# Minibinder edits at the interface with a phage tail assembly protein

The target was a phage tail assembly protein from Desulfovibrionaceae.

Target sequence: MPQTKEIKSGIPQDDNVFTLSAPYTTPAGEELKEVRPKTRFTVRDMREVNRLTDRPEDYEIAGVAIMCGLPVEDLLDMDARDYMPLRDRFFDLVGAPKVVS

Starting binder sequence: SSDSARESRKAIKKLKKAIRKLERKLKEAEEEGNEKKVKEYESIIRQAEKLLNKLENGEELTEEDEVLQFLILLYVHFPLQ

The two are predicted to dock like this:
């Protein structure tokens, strides 16, 4: 019988929903209870980070914003206990520069 | 276009700043005797210098180069230290 688990095929699933520790009212006045982070971070997304900021020190929060589909302002006022897991997902998603011997 | 030239000059400036910061981190790792970090910073600096050289020669970055540039600039401010 063929294997039908879709997670290994790379197709996004709703199990990537991140539920905030408590409802959060954004600066725009909207209530946010959950976030649906991207499962891939592409070169197009990296170009979008560069469009959002000229400062590499802001790449983290701009990247998290793009991953989550939220404006940076929503992340700036988010509880750090919710932001940090999202930040960790972002770093997992983009990886790190590899050591080349 | 003039926008492409501007973006290249910005990238060159960012990479030069990143290399200087990485060189400071390398020196700190050497003084601490942290051989793993020394090798990591040396590798990242070599890769950053290759990208800088491509940009200074007017070469277009490939998508692989763009990914590497993004990661280098991102991780300058985060813990390889």
């Amino acid at each position: 019988m063929p294997q039908t688990k879709e997670i290994k095929s790379g197709i996004p699933q709703d199990d990537n929903v991140f539920t905030l520790s408590a409802p959060y009212t954004t600066p725009a006045g909207e209530e946010l209870k959950e976030v649906r982070p991207k499962t891939r971070f592409t070169v197009r997304d990296m170009r979008e980070v560069n469009r959002l900021t000229d400062r590499p020190e802001d790449y983290e929060i701009a990247g998290v914003a793009i991953m989550c589909g939220l404006p940076v302002e929503d992340l700036l006022d988010m509880d750090a206990r919710d932001y940090m897991p999202l930040r960790d997902r972002f770093f997992d998603l983009v990886g790190a520069p590899k050591v080349v011997s | 276009s003039s926008d492409s030239a501007r973006e290249s000059r910005k990238a060159i400036k960012k990479l030069k700043k990143a290399i200087r910061k990485l060189e400071r981190k390398l020196k700190e790792a050497e003084e601490e005797g942290n051989e793993k970090k020394v090798k990591e910073y040396e590798s990242i600096i070599r890769q950053a210098e290759k990208l800088l050289n491509k940009l200074e020669n007017g070469e277009e970055l490939t998508e692989e180069d763009e990914v590497l540039q993004f990661l280098i600039l991102l991780y300058v401010h985060f813990p390889l230290q």

All structures, and all gains, losses and ties in binding, were computed rather than measured.

## The third helix and its flanking contacts

When binder edits Leu71 to Met, Leu73 to Gly and Tyr75 to Thr were introduced, the predicted complex was far weaker than with the starting design. Leu71 had rested against target Val94 and Pro97, whereas Met made no stable contact. Gly73 only grazed target Pro56 and Tyr59. Thr75 gave up the tyrosine's contacts with target Phe91 and Gly95 to Pro97, including a hydrogen bond to the Gly95 backbone. The binder shifted, and new polar contacts apparently could not replace the lost nonpolar surface.

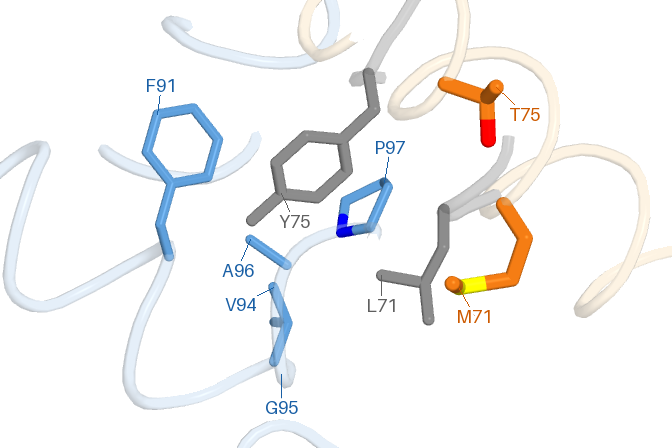
Leu71 to Met and Tyr75 to Thr near target Phe91, Val94 and Pro97, with old side chains gray, new ones orange and target residues blue. These views use one predicted model apiece and draw its polar contacts as dashes; the text follows the consensus of the predictions, so the two can differ.

The mutant with Phe70 to Ile and Leu71 to Phe had sharply decreased predicted affinity. Binder Phe70 had occupied a hydrophobic pocket formed by target Phe41, Met46, Val49, Tyr59 and Phe90. The mutant could not be placed reliably, so its contacts were unknown, and either edit could have been responsible.

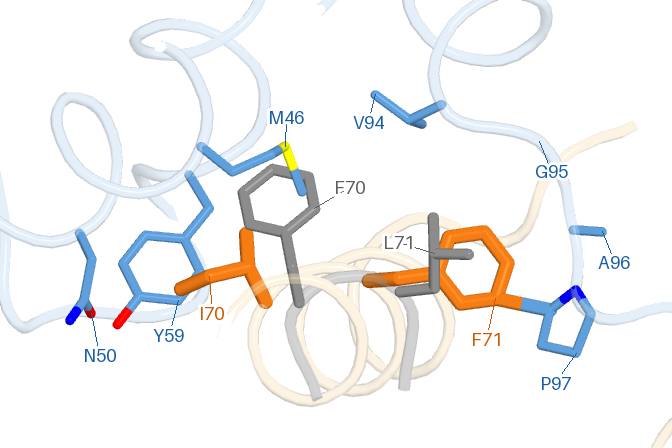
Phe70 to Ile and Leu71 to Phe near target Met46, Tyr59, Val94 and Pro97.

For the mutant with Lys14 to Asn, Leu73 to Met and Phe78 to Met, predicted binding strength held about level. Asn14 still touched target Pro56 but lost the contact with Asp54 and the hydrogen bond to Tyr59. Met73 preserved the leucine's contacts, and Met78 kept target Phe91 while leaving Glu60. These positions seemed to tolerate some change, even with a shifted pose, but the edits were not carried forward.

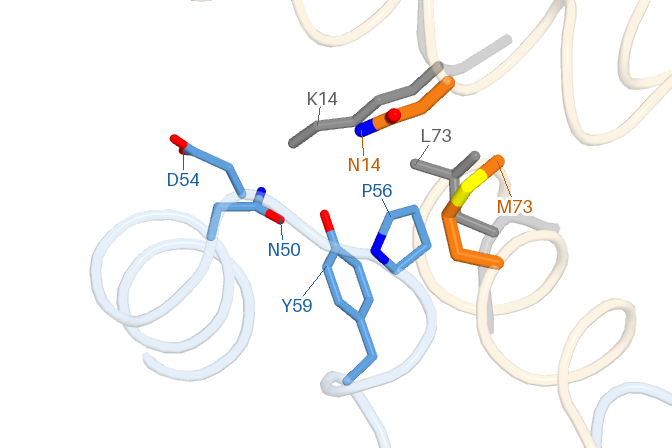
Lys14 to Asn and Leu73 to Met near target Asp54, Pro56 and Tyr59.

The mutant with Phe70 to Gln and Leu73 to Phe fell far below the starting design in predicted binding. No dependable pose emerged. Placing a polar amide in the target's hydrophobic pocket was a plausible cause, although the larger side chain at binder position 73 could also have contributed.

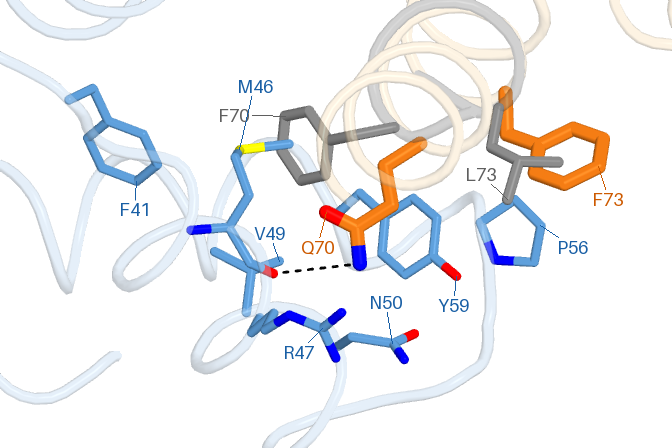
Phe70 to Gln and Leu73 to Phe near target Phe41, Met46, Pro56 and Tyr59.

With Ser43 to Val, Glu63 to Val and Phe70 to Leu, the modelled complex was much weaker. Binder Ser43 had touched target Val99 and hydrogen-bonded to the Val100 backbone, and binder Glu63 had lain against target Val43. The edits removed a hydroxyl, a charge and an aromatic ring, but the mutant's position was too uncertain to show which mattered.

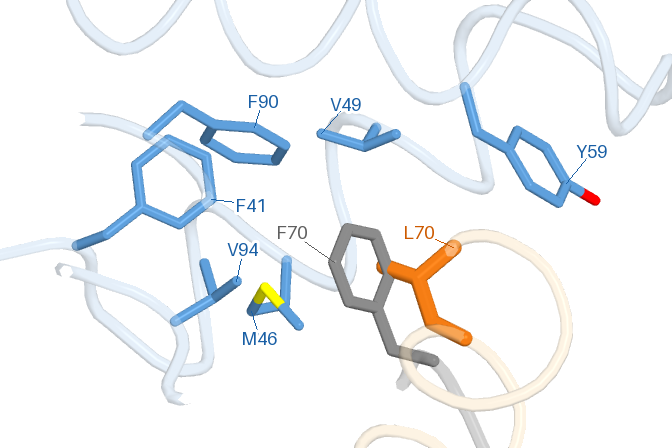
Phe70 to Leu near target Phe41, Met46, Val49, Tyr59 and Phe90.

Combining Val67 to Thr with Phe70 to Gln greatly decreased predicted affinity, again without a reliable pose. Both original binder residues had contacted target Met46. Making them polar probably left this greasy surface poorly matched, since burying polar groups without hydrogen-bond partners is costly.

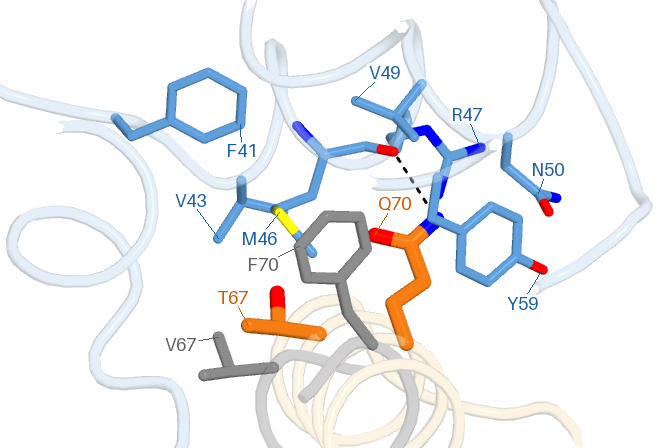
Val67 to Thr and Phe70 to Gln near target Phe41, Met46 and Tyr59.

## The end of the third helix and the following loop

For the mutant with Asp3 to Glu, His77 to Phe and Leu80 to Arg, predicted binding strength grew. Binder position 3 had no stable target contact before or after. Phe77 lay against target Pro56 and Glu57 as histidine had, perhaps offering the proline a better nonpolar face. Arg80 reached target Phe91, and binder Lys17 gained a salt bridge with target Glu57, although some contacts along target Pro97 to Val99 were lost. No edit could be credited alone, and all three entered the best design so far.

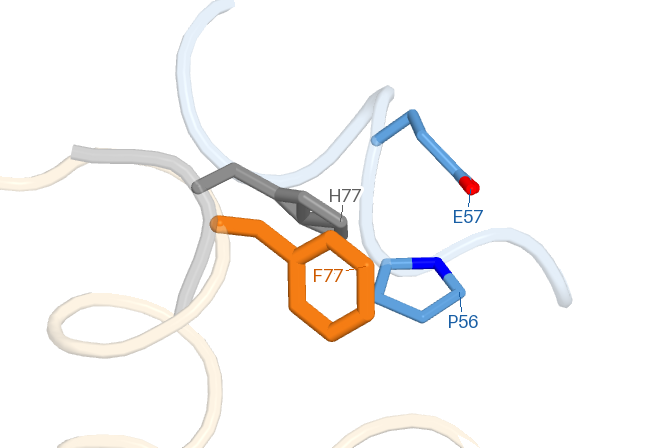
His77 to Phe beside target Pro56 and Glu57.

The mutant with Glu40 to Pro, Leu74 to Lys and Phe78 to Tyr was predicted to bind far less well than the best design so far. Binder Leu74 had nestled against target Tyr59, Phe90 and Phe91, where a charge would probably be hard to bury. Proline might also have distorted the binder's second helix. Without a trustworthy pose, neither explanation could be checked.

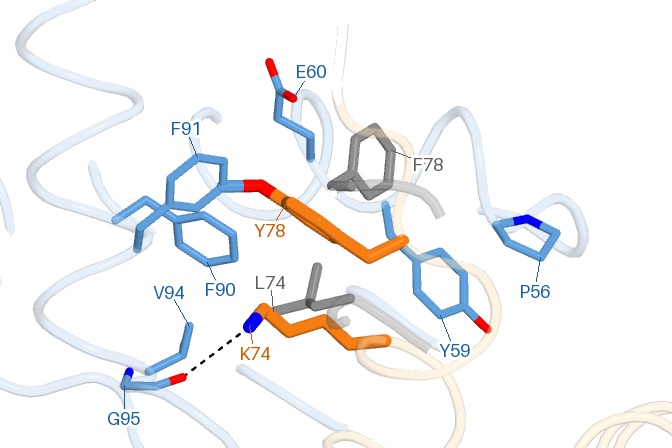
Leu74 to Lys and Phe78 to Tyr near target Tyr59, Glu60, Phe90 and Phe91.

When Lys17 to Arg and Phe78 to Arg were introduced, the predicted complex was tighter. Arg17 kept the salt bridge with target Glu57 but no longer touched Pro56. Arg78 retained only target Phe91 among the ring's partners and came near the like-charged Arg87. Elsewhere, binder Glu40 and Ser43 engaged target Val99, and Ser43 hydrogen-bonded to the Val100 backbone. Those contacts may have helped, since the local changes did not explain the gain. This mutant became the best design so far.

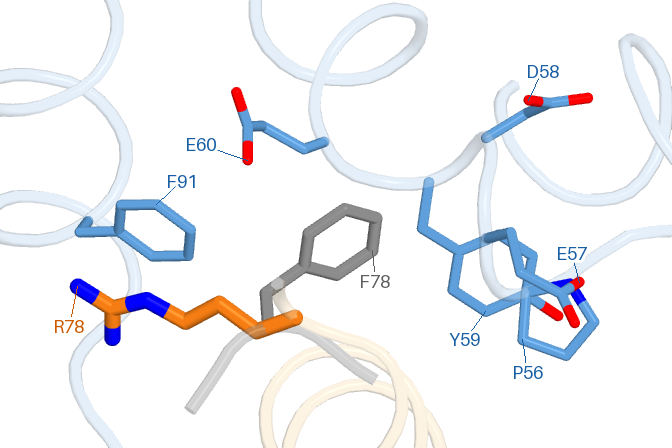
Phe78 to Arg near target Glu57, Tyr59, Glu60 and Phe91.

## The hydrophobic pocket and the two edges of the site

The mutant with Arg17 to Trp, Val67 to Glu and Phe70 to Ile showed a large decrease in predicted affinity. Trp17 traded the salt bridge with target Glu57 for contact with Pro56, and Glu67 put a charge against target Met46. Ile70 touched target Met46, Asn50 and Tyr59 but no longer reached Phe41, Val49 or Phe90, suggesting an underfilled pocket. Binder Leu74 also lost target Glu60 and Phe91.

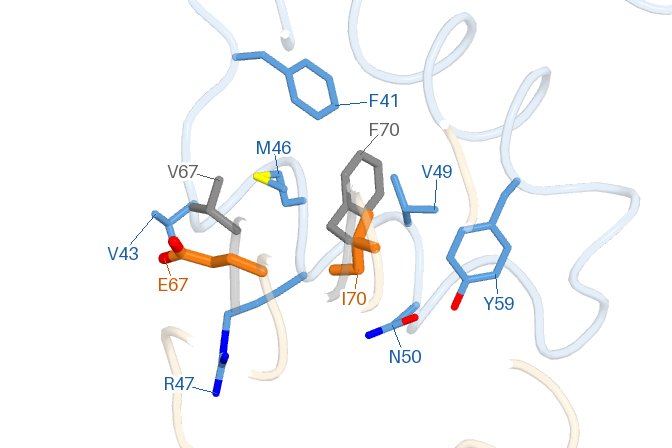
Val67 to Glu and Phe70 to Ile near target Phe41, Met46, Asn50 and Tyr59.

With Lys39 to His, Glu40 to Leu and Phe77 to Ala, predicted binding strength shrank greatly. Ala77 scarcely reached target Pro56 and Glu57. On the binder's second helix, His39 made no stable contact and Leu40 lost target Val99, while Ser43 and Ile44 lost their hold on target Pro97, Val99 and Val100. Loosening both edges of the site probably accounted for the decline.

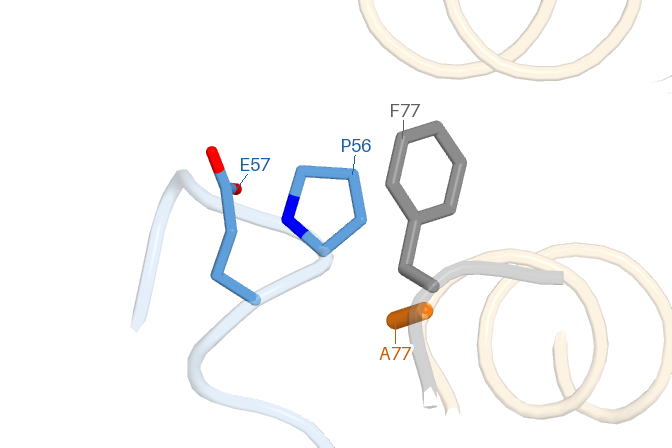
Phe77 to Ala beside target Pro56 and Glu57.

The mutant with Ser43 to Ile, Val67 to Phe and Phe70 to Tyr substantially underperformed the best design so far in predicted binding. Tyr70 kept the ring's pocket contacts, and Phe67 extended from target Met46 to Phe41 and Val94. Ile43, however, lost target Val99 and the Val100 hydrogen bond, and neighboring binder residues also released this stretch. That loss, or an awkwardly buried tyrosine hydroxyl, may have outweighed the added contacts.

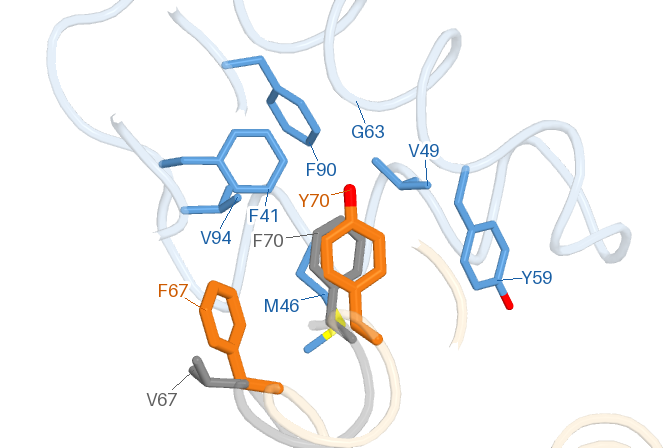
Val67 to Phe and Phe70 to Tyr near target Phe41, Met46, Phe90 and Val94.

When Ser43 to Asn and Phe77 to Ile were introduced, the modelled complex was weaker. Asn43 preserved the serine's contacts, including the hydrogen bond, and Ile77 still met target Pro56 and Glu57. However, binder Glu40 lost target Val99, and binder Arg46 lost its hydrogen bond to target Val100. New polar contacts appeared elsewhere, so the cause was unclear, though a branched side chain might cover the proline less well than a flat ring.

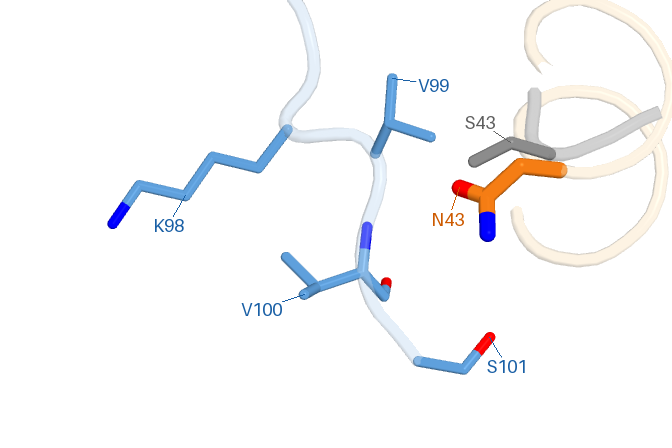
Ser43 to Asn beside target Lys98, Val99, Val100 and Ser101.

The mutant with Phe70 to Tyr, Leu73 to Ile and Phe77 to His had much lower predicted affinity. Each new residue kept its predecessor's partners, and Ile73 added target Pro56, so the contacts did not explain the loss. Histidine undid one edit from an earlier improved mutant, and the hydroxyl of Tyr70 may have suited the nonpolar pocket poorly.

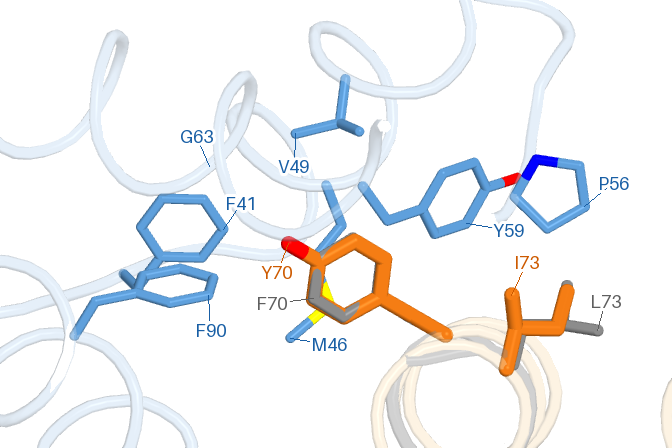
Phe70 to Tyr and Leu73 to Ile near target Phe41, Met46, Pro56 and Tyr59.

## The third helix beside target Val94

For the mutant with Glu32 to Lys, Leu71 to Gln and Arg78 to Asp, predicted binding strength grew. Binder position 32 made no stable target contact in either form. Gln71 kept the leucine's contacts with target Ala96 and Pro97, added Gly95 and hydrogen-bonded to the Val94 backbone, whose exposed polar groups plausibly suited an amide. Binder Phe70 and Leu74 also gained contact with target Val94. Asp78 still touched target Phe91 but exchanged one like-charged neighbor, Arg87, for another, Glu60. The edits were carried forward together, with their separate effects unresolved.

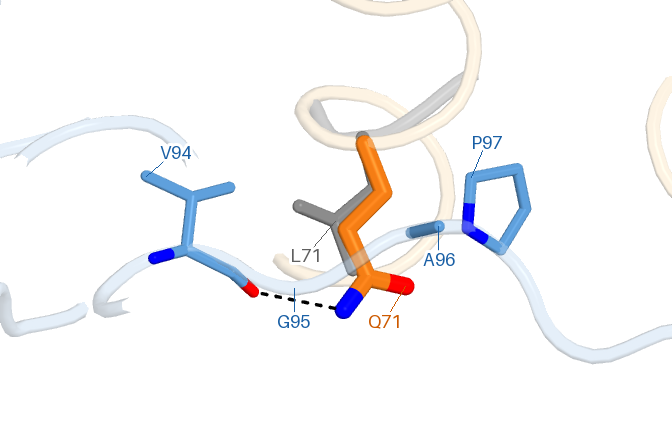
Leu71 to Gln beside target Val94, Gly95, Ala96 and Pro97.

The mutant with Lys39 to Leu, Phe70 to Leu and Leu73 to Tyr underperformed the best design so far in predicted binding. Binder position 39 still only brushed target Val99, and Tyr73 kept target Pro56 and Tyr59. Leu70 retained target Met46, Tyr59 and Val94 but lost Phe41, Val49 and Phe90. As with isoleucine, the smaller side chain appeared to leave the pocket partly empty.

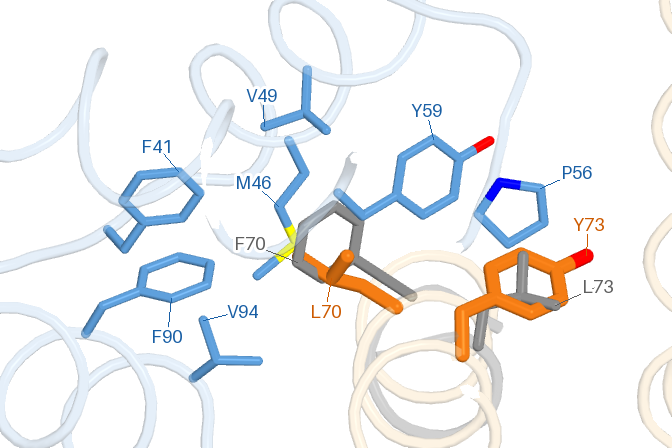
Phe70 to Leu and Leu73 to Tyr near target Phe41, Val49, Tyr59 and Phe90.

## The interface as a whole

The best design overall carried Asp3 to Glu, Lys17 to Arg, Glu32 to Lys, Leu71 to Gln, His77 to Phe, Phe78 to Asp and Leu80 to Arg. It was predicted to bind far better than the start, and its interface was modelled with confidence.

Final binder sequence: SSESARESRKAIKKLKRAIRKLERKLKEAEEKGNEKKVKEYESIIRQAEKLLNKLENGEELTEEDEVLQFQILLYVFDPRQ

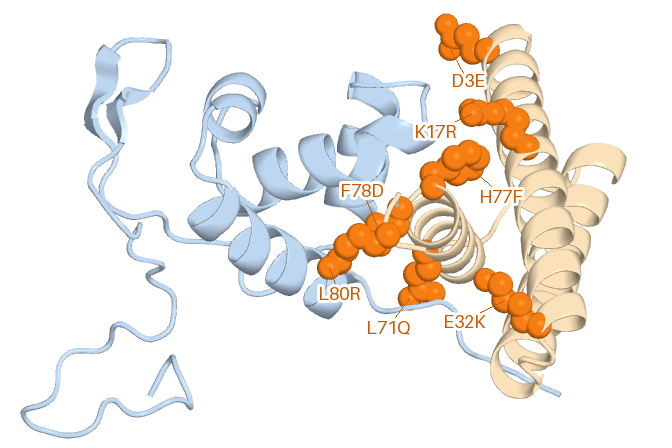
The final complex, with the target pale blue, the binder pale orange and side chains that differ from the start as orange spheres.

The predictions favored a hydrophobic core on the binder's third helix, with Phe70 filling the pocket of target Phe41, Met46, Val49, Tyr59, Phe90 and Val94. Every mutant with Ile, Leu, Gln or Tyr there fared worse, although each carried other edits. Around it, they favored nonpolar Val67 against target Met46, Leu74 against target Phe90 and Phe91, and Leu73 and Phe77 over target Pro56.

At the edges, the favored designs used binder Lys10 and Arg17 to pair with target Asp54 and Glu57, and binder Glu66 to pair with target Arg47. Binder Gln71, Ser43, Arg46 and Gln47 hydrogen-bonded to the target backbone between Val94 and Val100, while binder Tyr75 rested on target Pro97. Binder position 78 accepted either charge while touching target Phe91, and binder Arg80 formed a salt bridge with target Asp88 despite the nearby Arg87.

The predictions argued against replacing Phe70, putting polar or charged groups at binder positions 67 and 74, shrinking positions 73, 75 or 77, and loosening the second helix's hold on the target's C-terminal stretch.